# An Arginine-Rich Strand and Its Neighbors: A Nanobody on a Single-Stranded DNA-Binding Protein

The surface covered here belongs to a single-stranded DNA-binding protein from the PVC group of bacteria. It is a mixed patch: basic side chains stand on neighboring strands, with an exposed tryptophan, a few acidic residues and a small threonine-bearing loop around them. Proteins of this family coat exposed single strands of DNA.

Target sequence: MASFNRVILMGNLTRDPDVRATGTTGMKVARLGIAVNERRKDRNGQIQDFPVFIDVDAWDKLAELCGQYLSKGRSILVEGRLQMDTWEKDGVRHQKLKVRASTIKFLPQGDRLNGGAPRQTAAESELGAAIAAPGAPAEPLENDPDNLPF

The binder is a nanobody, a single antibody domain that makes contact mainly through three variable loops, CDR1 to CDR3.

Starting binder sequence: QVKLEESGGGLVQAGGSLRLSCAASERLFDTSSMAWFRQAPGAEREFVAVIPFLGGSTYYADSVKGRFTISRDNAKVTVYLQMNNLKREDTAVYFCAVAEDGGDPERLSDYDYWGQGTQVTVSS

Computed backbone of the complex, before any changes:
């Protein structure tokens, strides 16, 4: 095998999905931002979250489903591959790492529709541990030259 | 490793029709897309059409919309390109490609497997 590229991530959306049509074919693409938190003890022995932020692209029907059913804070399980976008602007090379999704499973959220724990207390506390860390990137900062609308 | 074999190319007069076939050596994943690209002499390889296995939609380059139709068999091993009302600018080597995951249909690097190509020549 010349190479192998697979990633499996479970995390929470840091923002609502950004769904757009490509300019040539009209095929949909969705950009998701997720936070993957690792819980570790800090120097003082306290359990802290150490987030990893990564963008995920979904294409075609998967993109449409992401736009229909996902929102900020929702948990997902993504399987896909790492993809590096590289472009040059004014003689400077730029790179952006993202995941190209193969599958996305929309995981249950602390469901207020079940009439369970009050929305403002237990469910939020549990979701807070799994929801994206503060300061997560809200949107892309630079032009992407590979014909994506992002 | 999937191998792809194109067939159905040849010489045809402008306004005529051809049907290309591409057979995969094995059944493809449900997440796969099959596509056609073409490369004219001295040009870069360009997108023609794609059919994802899931979702049911077909997508085409603007230059071929209304004239070309991509389709597939139920066994997920063969994709077809029906080419009608052929023009001289359609002359190219036509390549079949497979992306095992989703991806940008026009991005060559998003495709994992490529066929060897079949020549289509449209004469006046």
């Amino acid at each position: 095998m010349a190479s192998f590229n697979r990633v499996i991530l479970m995390g929470n959306l840091t923002r609502d999905p950004d769904v757009r049509a490509t300019g040539t074919t009209g095929m949909k693409v969705a950009r998701l931002g997720i936070a993957v938190n690792e819980r570790r003890k800090d120097r003082n022995g306290q359990i802290q979250d150490f987030p990893v932020f990564i963008d995920v692209d979904a294409w075609d029907k998967l993109a449409e489903l992401c736009g229909q059913y996902l929102s900020k804070g929702r948990s997902i399980l993504v399987e896909g591959r790492l993809q590096m976008d590289t472009w040059e602007k004014d003689g400077v090379r730029h790179q952006k790492l993202k995941v190209r999704a193969s599958t996305i499973k929309f995981l249950p959220q602390g469901d207020r529709l079940n009439g369970g724990a009050p929305r403002q207390t237990a469910a939020e506390s549990e979701l807070g541990a799994a929801i994206a860390a503060p300061g997560a990137p809200a949107e892309p900062l630079e032009n992407d030259p590979d014909n994506l609308p992002f | 490793q999937v191998k792809l074999e194109e067939s159905g190319g040849g010489l045809v007069q402008a306004g005529g029709s051809l049907r290309l076939s591409c057979a995969a050596s094995e059944r493809l994943f449900d997440t796969s897309s099959m596509a056609w690209f073409r490369q004219a002499p001295g040009a870069e390889r360009e997108f023609v059409a794609v059919i994802p296995f899931l979702g049911g939609s077909t997508y085409y380059a603007d230059s071929v919309k209304g004239r070309f139709t991509i389709s597939r068999d139920n066994a997920k091993v063969t994709v077809y390109l029906q080419m009608n009302n052929l023009k001289r600018e359609d002359t190219a080597v036509y390549f079949c490609a497979v992306a095992e995951d989703g991806g940008d249909p026009e991005r060559l690097s998003d495709y994992d497997y490529w066929g060897q190509g079949t020549q289509v020549t449209v004469s006046s």

Both chains are numbered sequentially from their first residue, not by an antibody scheme. The structures and the binding outcomes below are all computed; none has been measured.

In the starting model, CDR3 does most of the work. Binder D101, D110 and D112 face target arginines R6, R81 and R100, while binder R107 pairs with target D85. Binder D104 and P105 lie against target W59, and binder E106 reaches target T24 and T25. From CDR2, binder Y59 covers target T25, M27 and D60; framework residue F47 adds packing on T25.

## The acidic side chains of CDR3

The first mutant joins two edits, D101S + D112N. Judged against the current lead, here the starting design, D101S + D112N is predicted to confer severely diminished binding to the target. In the lead, D101 forms salt bridges with target R6 and R81 and hydrogen-bonds to S102, while D112 forms another salt bridge with R81. The mutant has no reliably modelled pose, so its new contacts are unknown. Removing two negative charges from a basic surface plausibly costs attraction, but the pair cannot show which edit matters more. The starting design remains the lead.

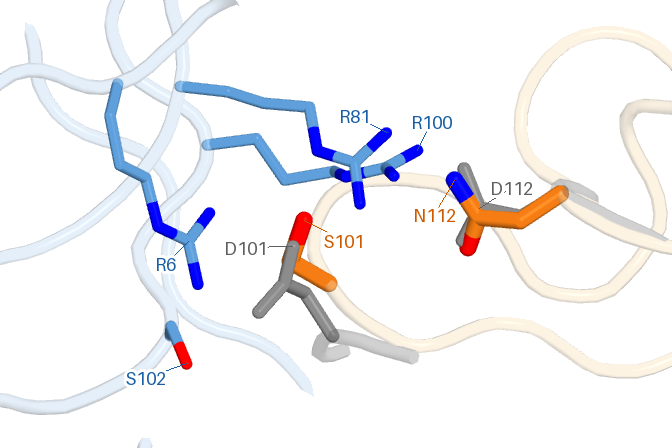
The D101S + D112N mutant is laid onto the earlier pose, with old side chains gray, new ones orange and target residues R6, R81, R100 and S102 blue. Dashes in these pictures mark polar contacts in a single prediction; only those that persist from model to model count as bonds in the text.

The next edit is D110L. The binding outcome for D110L, with the current lead as the point of comparison, is a predicted loss. D110 begins with a salt bridge to target R100, a hydrogen bond to Q83 and a backbone hydrogen bond to R100. Leucine keeps only packing on R100. The pose shifts, bringing binder E100 into a salt bridge with target R81 but taking P105 off W59. The likely problem is that leucine cannot answer an arginine's charge. D110 stays.

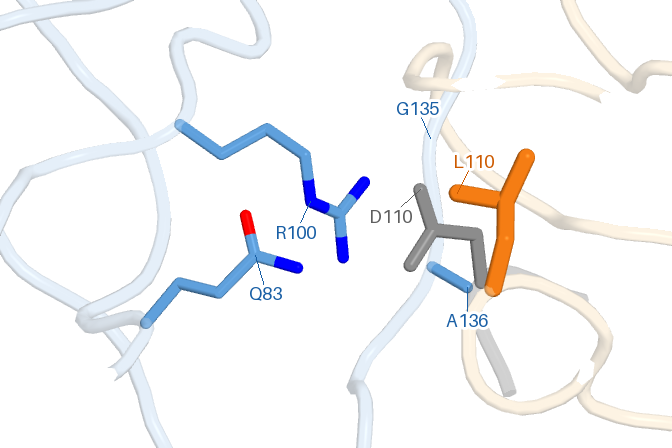
D110L is shown beside target residues Q83, R100, G135 and A136.

The same position then receives glutamine, D110Q. Scored as a computed variant, D110Q draws the verdict detrimental. Glutamine is polar and close to aspartate in character, yet in the model it too only packs on target R100, without the salt bridge or the hydrogen bonds. With leucine and glutamine both falling short, negative charge appears to be what this position supplies. The lead is unchanged.

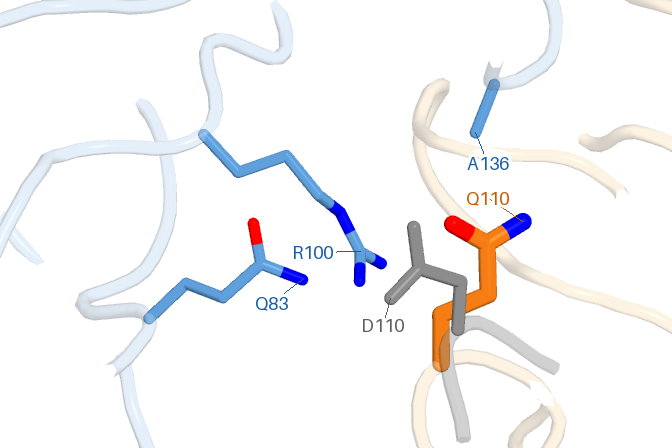
D110Q is shown with target residues Q83, R100 and A136.

## From CDR1 to the tip of CDR3

Two edits come together in T31D + E106D. Judged against the current lead, T31D + E106D is predicted to confer greatly diminished binding to the target. Binder T31, in CDR1, only brushes target S102 and T103, whereas E106 hydrogen-bonds to T24 and packs on T24 and T25. Without a dependable pose for the mutant, the fate of these contacts is unclear. Aspartate is shorter than glutamate and may reach the threonines less well, though the loss cannot be assigned to either edit. Neither is kept.

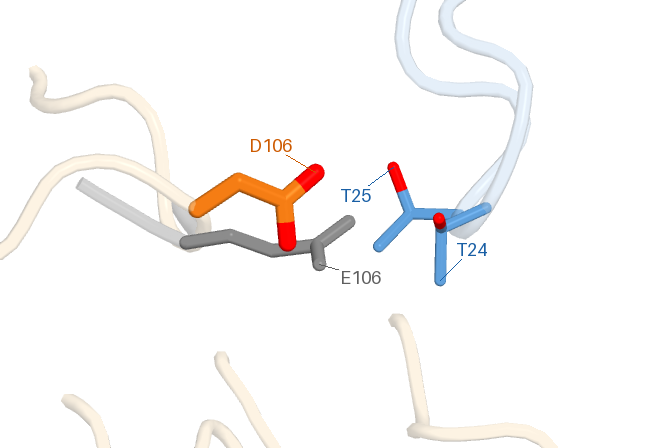
The E106D edit is laid onto the earlier pose near target residues T24 and T25.

D101S now appears alone. The binding outcome for D101S, with the current lead as the point of comparison, is a large predicted loss. This edit is therefore enough to do serious harm without D112N. Serine is small and uncharged, so it cannot replace the salt bridges to target R6 and R81; whether it keeps any contact with S102 is unknown, because the modelled pose is not trustworthy. D101 is retained.

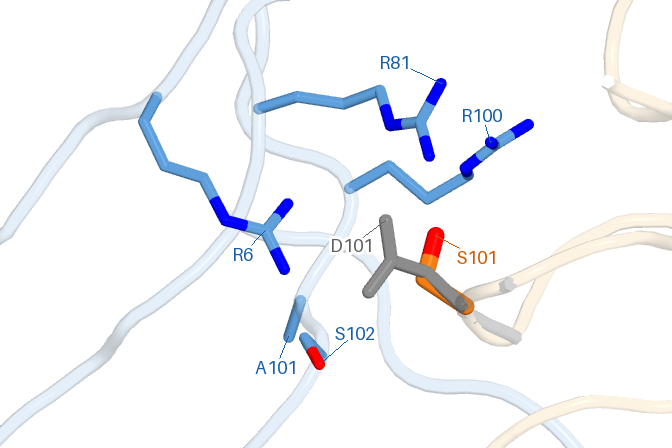
D101S is laid onto the earlier pose among target residues R6, R81, R100, A101 and S102.

At the neighboring tryptophan, the edit is D104Y. Scored as a computed variant, D104Y draws the verdict strongly detrimental. D104 packs on target W59, where an aromatic replacement might look attractive. The model offers no settled placement for tyrosine, so the contacts do not explain the result; its greater bulk may be hard to accommodate. Aspartate remains at 104.

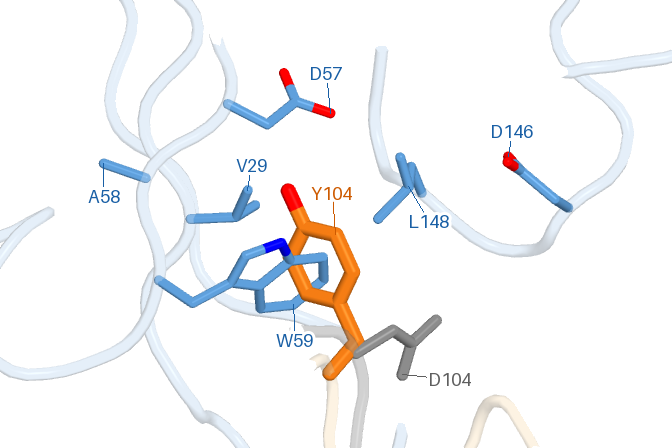
D104Y is laid onto the earlier pose near target residues V29, D57, A58, W59, D146 and L148.

The following mutant combines G103A + R107D. Judged against the current lead, G103A + R107D is predicted to confer diminished binding to the target. Position 103 lightly touches target M27, W59 and R100 both before and after. R107, however, starts with a salt bridge to target D85, despite the like charge of nearby K98, and D107 has no lasting contact. The pose shifts and P105 gains packing on T25. Reversing the charge opposite D85 is a plausible cost, but the two edits are not separated. Both are dropped.

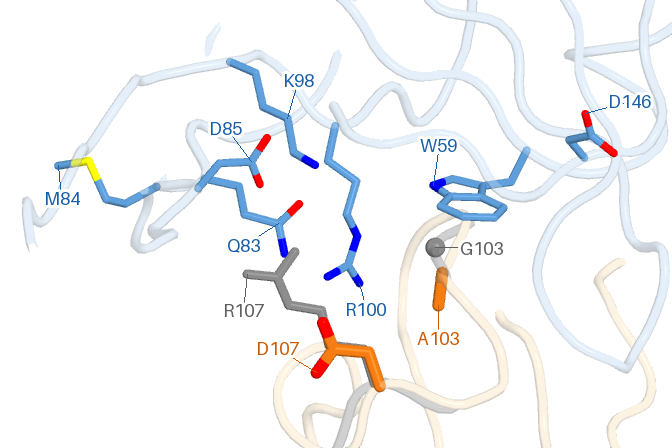
G103A + R107D is shown with target residues W59, Q83, M84, D85, K98, R100 and D146.

## CDR2 beside target D60

In CDR2, the paired edits are P52T + L54A. The binding outcome for P52T + L54A, with the current lead as the point of comparison, is a predicted gain. P52 and L54 each lightly touch target D60 at first. T52 hydrogen-bonds to D60 and packs on it, while A54 makes no steady contact. Binder T31 also gains packing on S102, although G102 loses its backbone hydrogen bond to R100. A hydroxyl suits an acidic neighbor, which may favor T52, but the separate effect of L54A is unknown. Both edits are carried forward in the new lead.

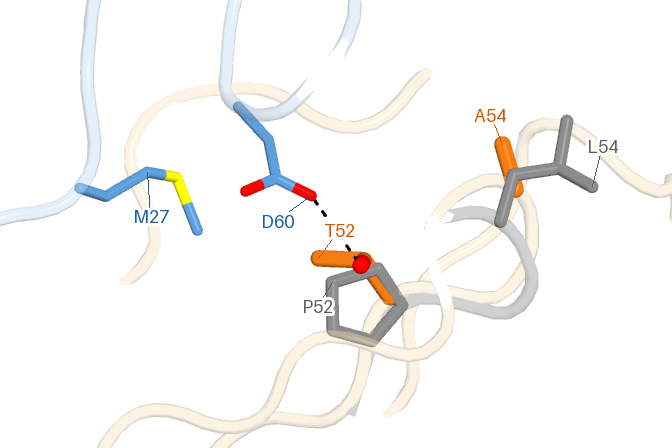
P52T + L54A is shown with target residues M27 and D60.

## Returning to CDR3 in the new lead

D101N tests a closer relative of aspartate. Scored as a computed variant, D101N draws the verdict detrimental. Asparagine preserves the hydrogen bond to target S102 and the packing there, but loses the salt bridges to R6 and R81. This comparison is informative: similar size and polarity do not suffice, which points to the missing charge. The lead keeps D101.

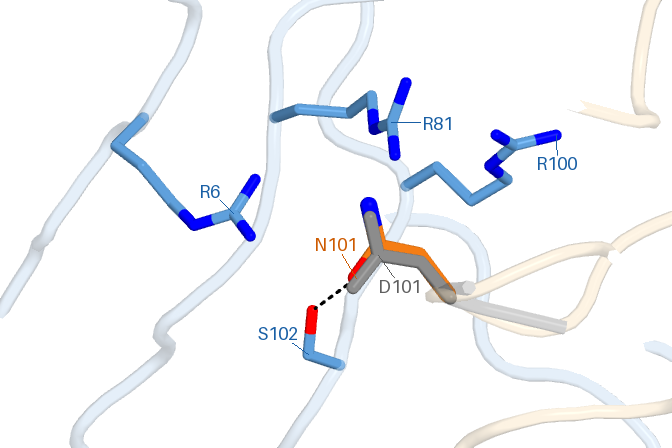
D101N is shown with target residues R6, R81, R100 and S102.

A larger hydrophobic side chain enters with G103L. Judged against the current lead, G103L is predicted to confer diminished binding to the target. Even leucine only grazes target M27, W59 and R100, as glycine does. The pose shifts: G102 regains a backbone hydrogen bond to R100, but T31 leaves S102 and P105 leaves W59. The added bulk seems to disturb neighboring contacts without earning its own. Glycine stays at 103.

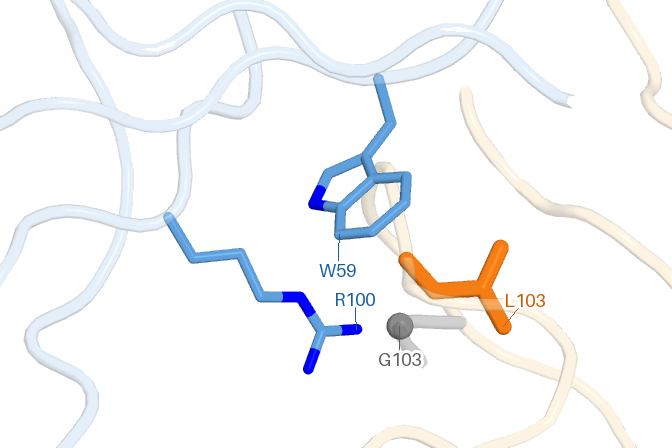
G103L is shown beside target residues W59 and R100.

Next come T52D + G103Y. The binding outcome for T52D + G103Y, with the current lead as the point of comparison, is a large predicted loss. T52 contributes a hydrogen bond and packing at target D60, and G103 makes only light contact. The mutant's pose is too uncertain to read. Aspartate at 52 would place like charge near D60, and tyrosine adds considerable bulk at 103; either could hurt. Neither edit advances.

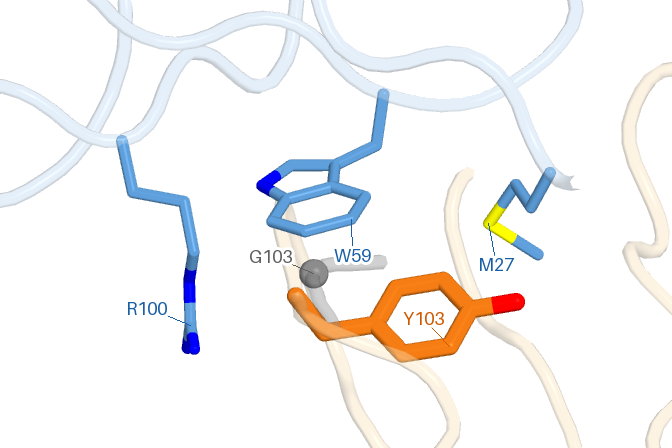
The G103Y edit is laid onto the earlier pose near target residues M27, W59 and R100.

Y59D + E106L changes both CDR2 and CDR3. Scored as a computed variant, Y59D + E106L draws the verdict strongly detrimental. Y59 packs on target T25, M27 and D60 and hydrogen-bonds to D60. D59 keeps packing on T25 and hydrogen-bonds to the backbone of G26, but loses M27 and D60. L106 merely skims T24 and T25, without E106's hydrogen bond to T24. T31 also leaves S102, outweighing in the prediction new hydrogen bonds from G102 to R100 and from R107 to the backbone of M84. Lost aromatic surface and lost polarity are both plausible causes, and remain entangled. Y59 and E106 stay.

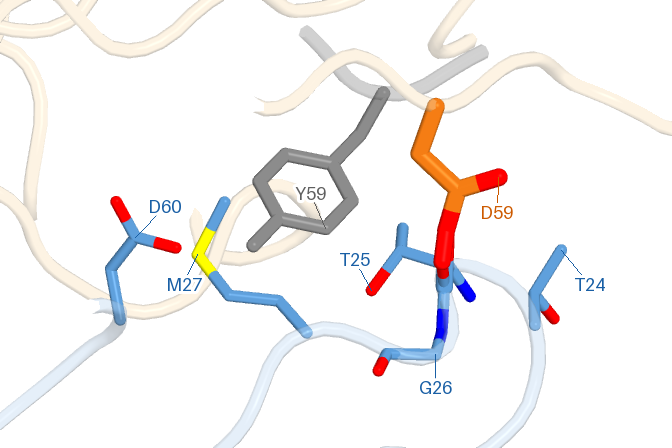
The Y59D edit is shown with target residues T24, T25, G26, M27 and D60.

G103Y is then made by itself. Judged against the current lead, G103Y is predicted to confer severely diminished binding to the target. Tyrosine does pack on target M27, and G102 gains a backbone hydrogen bond to R100. Yet T31 loses its packing on S102 and T52 its packing on D60. Bulk at 103 again appears costly, and this edit alone can produce a large loss, leaving the effect of T52D unresolved. The lead is unaltered.

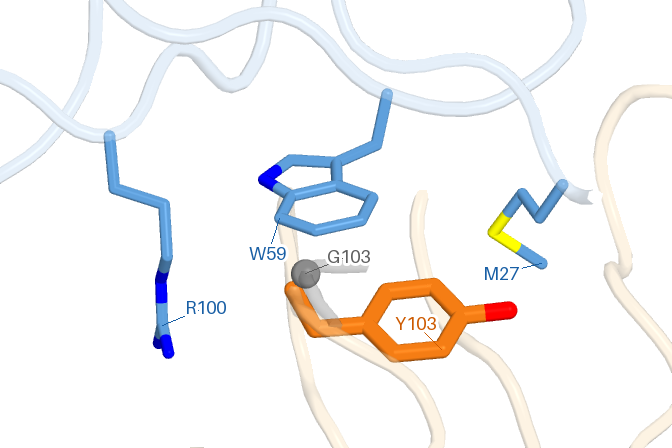
G103Y is shown with target residues M27, W59 and R100.

At the opposite charge pair, the edit is R107W. The binding outcome for R107W, with the current lead as the point of comparison, is a predicted loss. R107's salt bridge to target D85 disappears, W107 finds no steady partner, and P105 loses its packing on W59. Tryptophan brings aromatic surface but no positive charge for D85, a likely reason for the decline. R107 is kept.

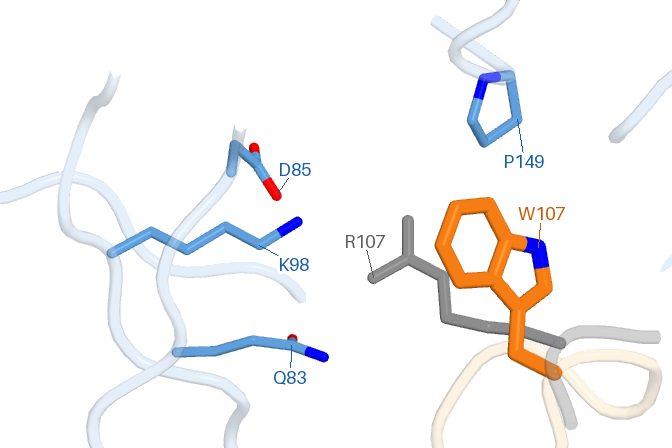
R107W is shown near target residues Q83, D85, K98 and P149.

## Position 102, between the strand and the helix

The edit G102R adds a long, charged side chain. Scored as a computed variant, G102R draws the verdict beneficial. G102 lightly touches target R100; R102 instead packs on L62 and hydrogen-bonds to the backbone of S102. Binder D101 also gains a backbone hydrogen bond to R100. Arginine's length plausibly lets it use surface that glycine leaves uncovered. G102R joins P52T + L54A in the lead.

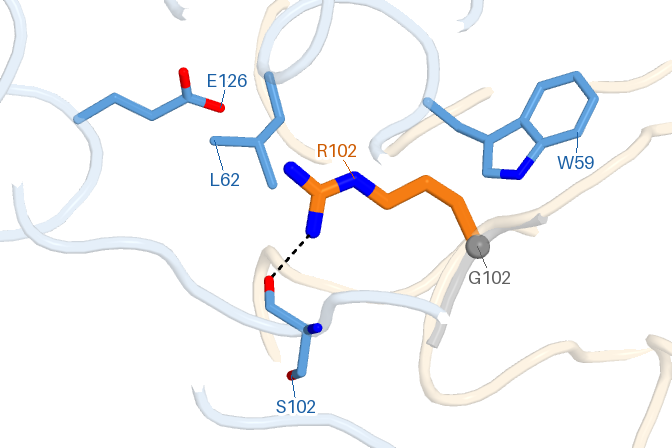
G102R is shown with target residues W59, L62, S102 and E126.

R102S asks whether a small polar residue can serve as well. Judged against the current lead, R102S is predicted to confer diminished binding to the target. Serine only skims target W59 and R100, giving up both the packing on L62 and the hydrogen bond to S102. D110 gains a backbone hydrogen bond to R100, but the prediction still falls. Serine is probably too short to replace arginine's contacts. R102 remains.

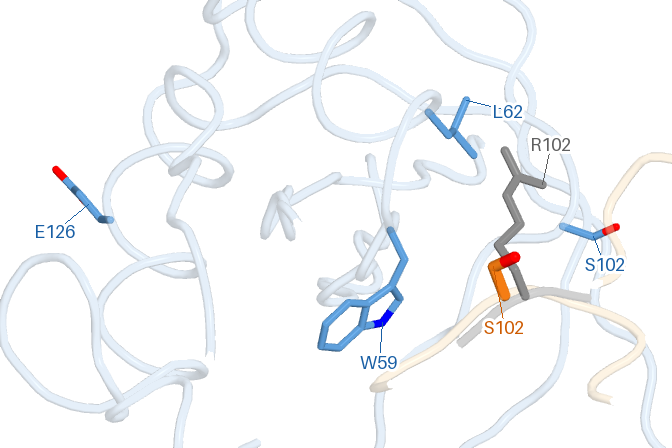
R102S is shown with target residues W59, L62, S102 and E126.

## The complete interface

The overall best design carries P52T, L54A and G102R, and its predicted binding is far better than that of the starting design.

Final binder sequence: QVKLEESGGGLVQAGGSLRLSCAASERLFDTSSMAWFRQAPGAEREFVAVITFAGGSTYYADSVKGRFTISRDNAKVTVYLQMNNLKREDTAVYFCAVAEDRGDPERLSDYDYWGQGTQVTVSS

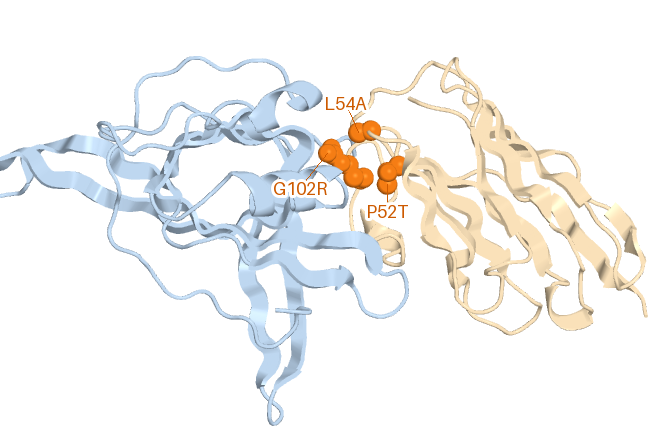
The whole final complex shows the target in pale blue and the binder in pale orange, with side chains that differ from the start as orange spheres.

The predictions favor a binder that answers this target's charges precisely. Opposite target R6, R81 and R100, they favor aspartate at 101 and 110; neutral substitutes fall short at both, even when they are polar. D112 also meets R81, but its own importance is untested. Opposite target D85, arginine at 107 is favored over tryptophan, and the paired aspartate edit agrees without proving the point.

Around target D60, tyrosine at 59 and threonine at 52 make suitable contacts, though paired edits leave their individual contributions uncertain. Glutamate at 106 fits the threonine loop, with the same reservation. Near W59, the predictions favor keeping aspartate at 104 over tyrosine, and glycine at 103 over leucine or tyrosine. At 102, by contrast, they favor arginine, long enough to reach L62 and S102, over glycine or serine. What to avoid is neutralizing the aspartates that face arginines, or adding bulk at 103 simply to cover more surface.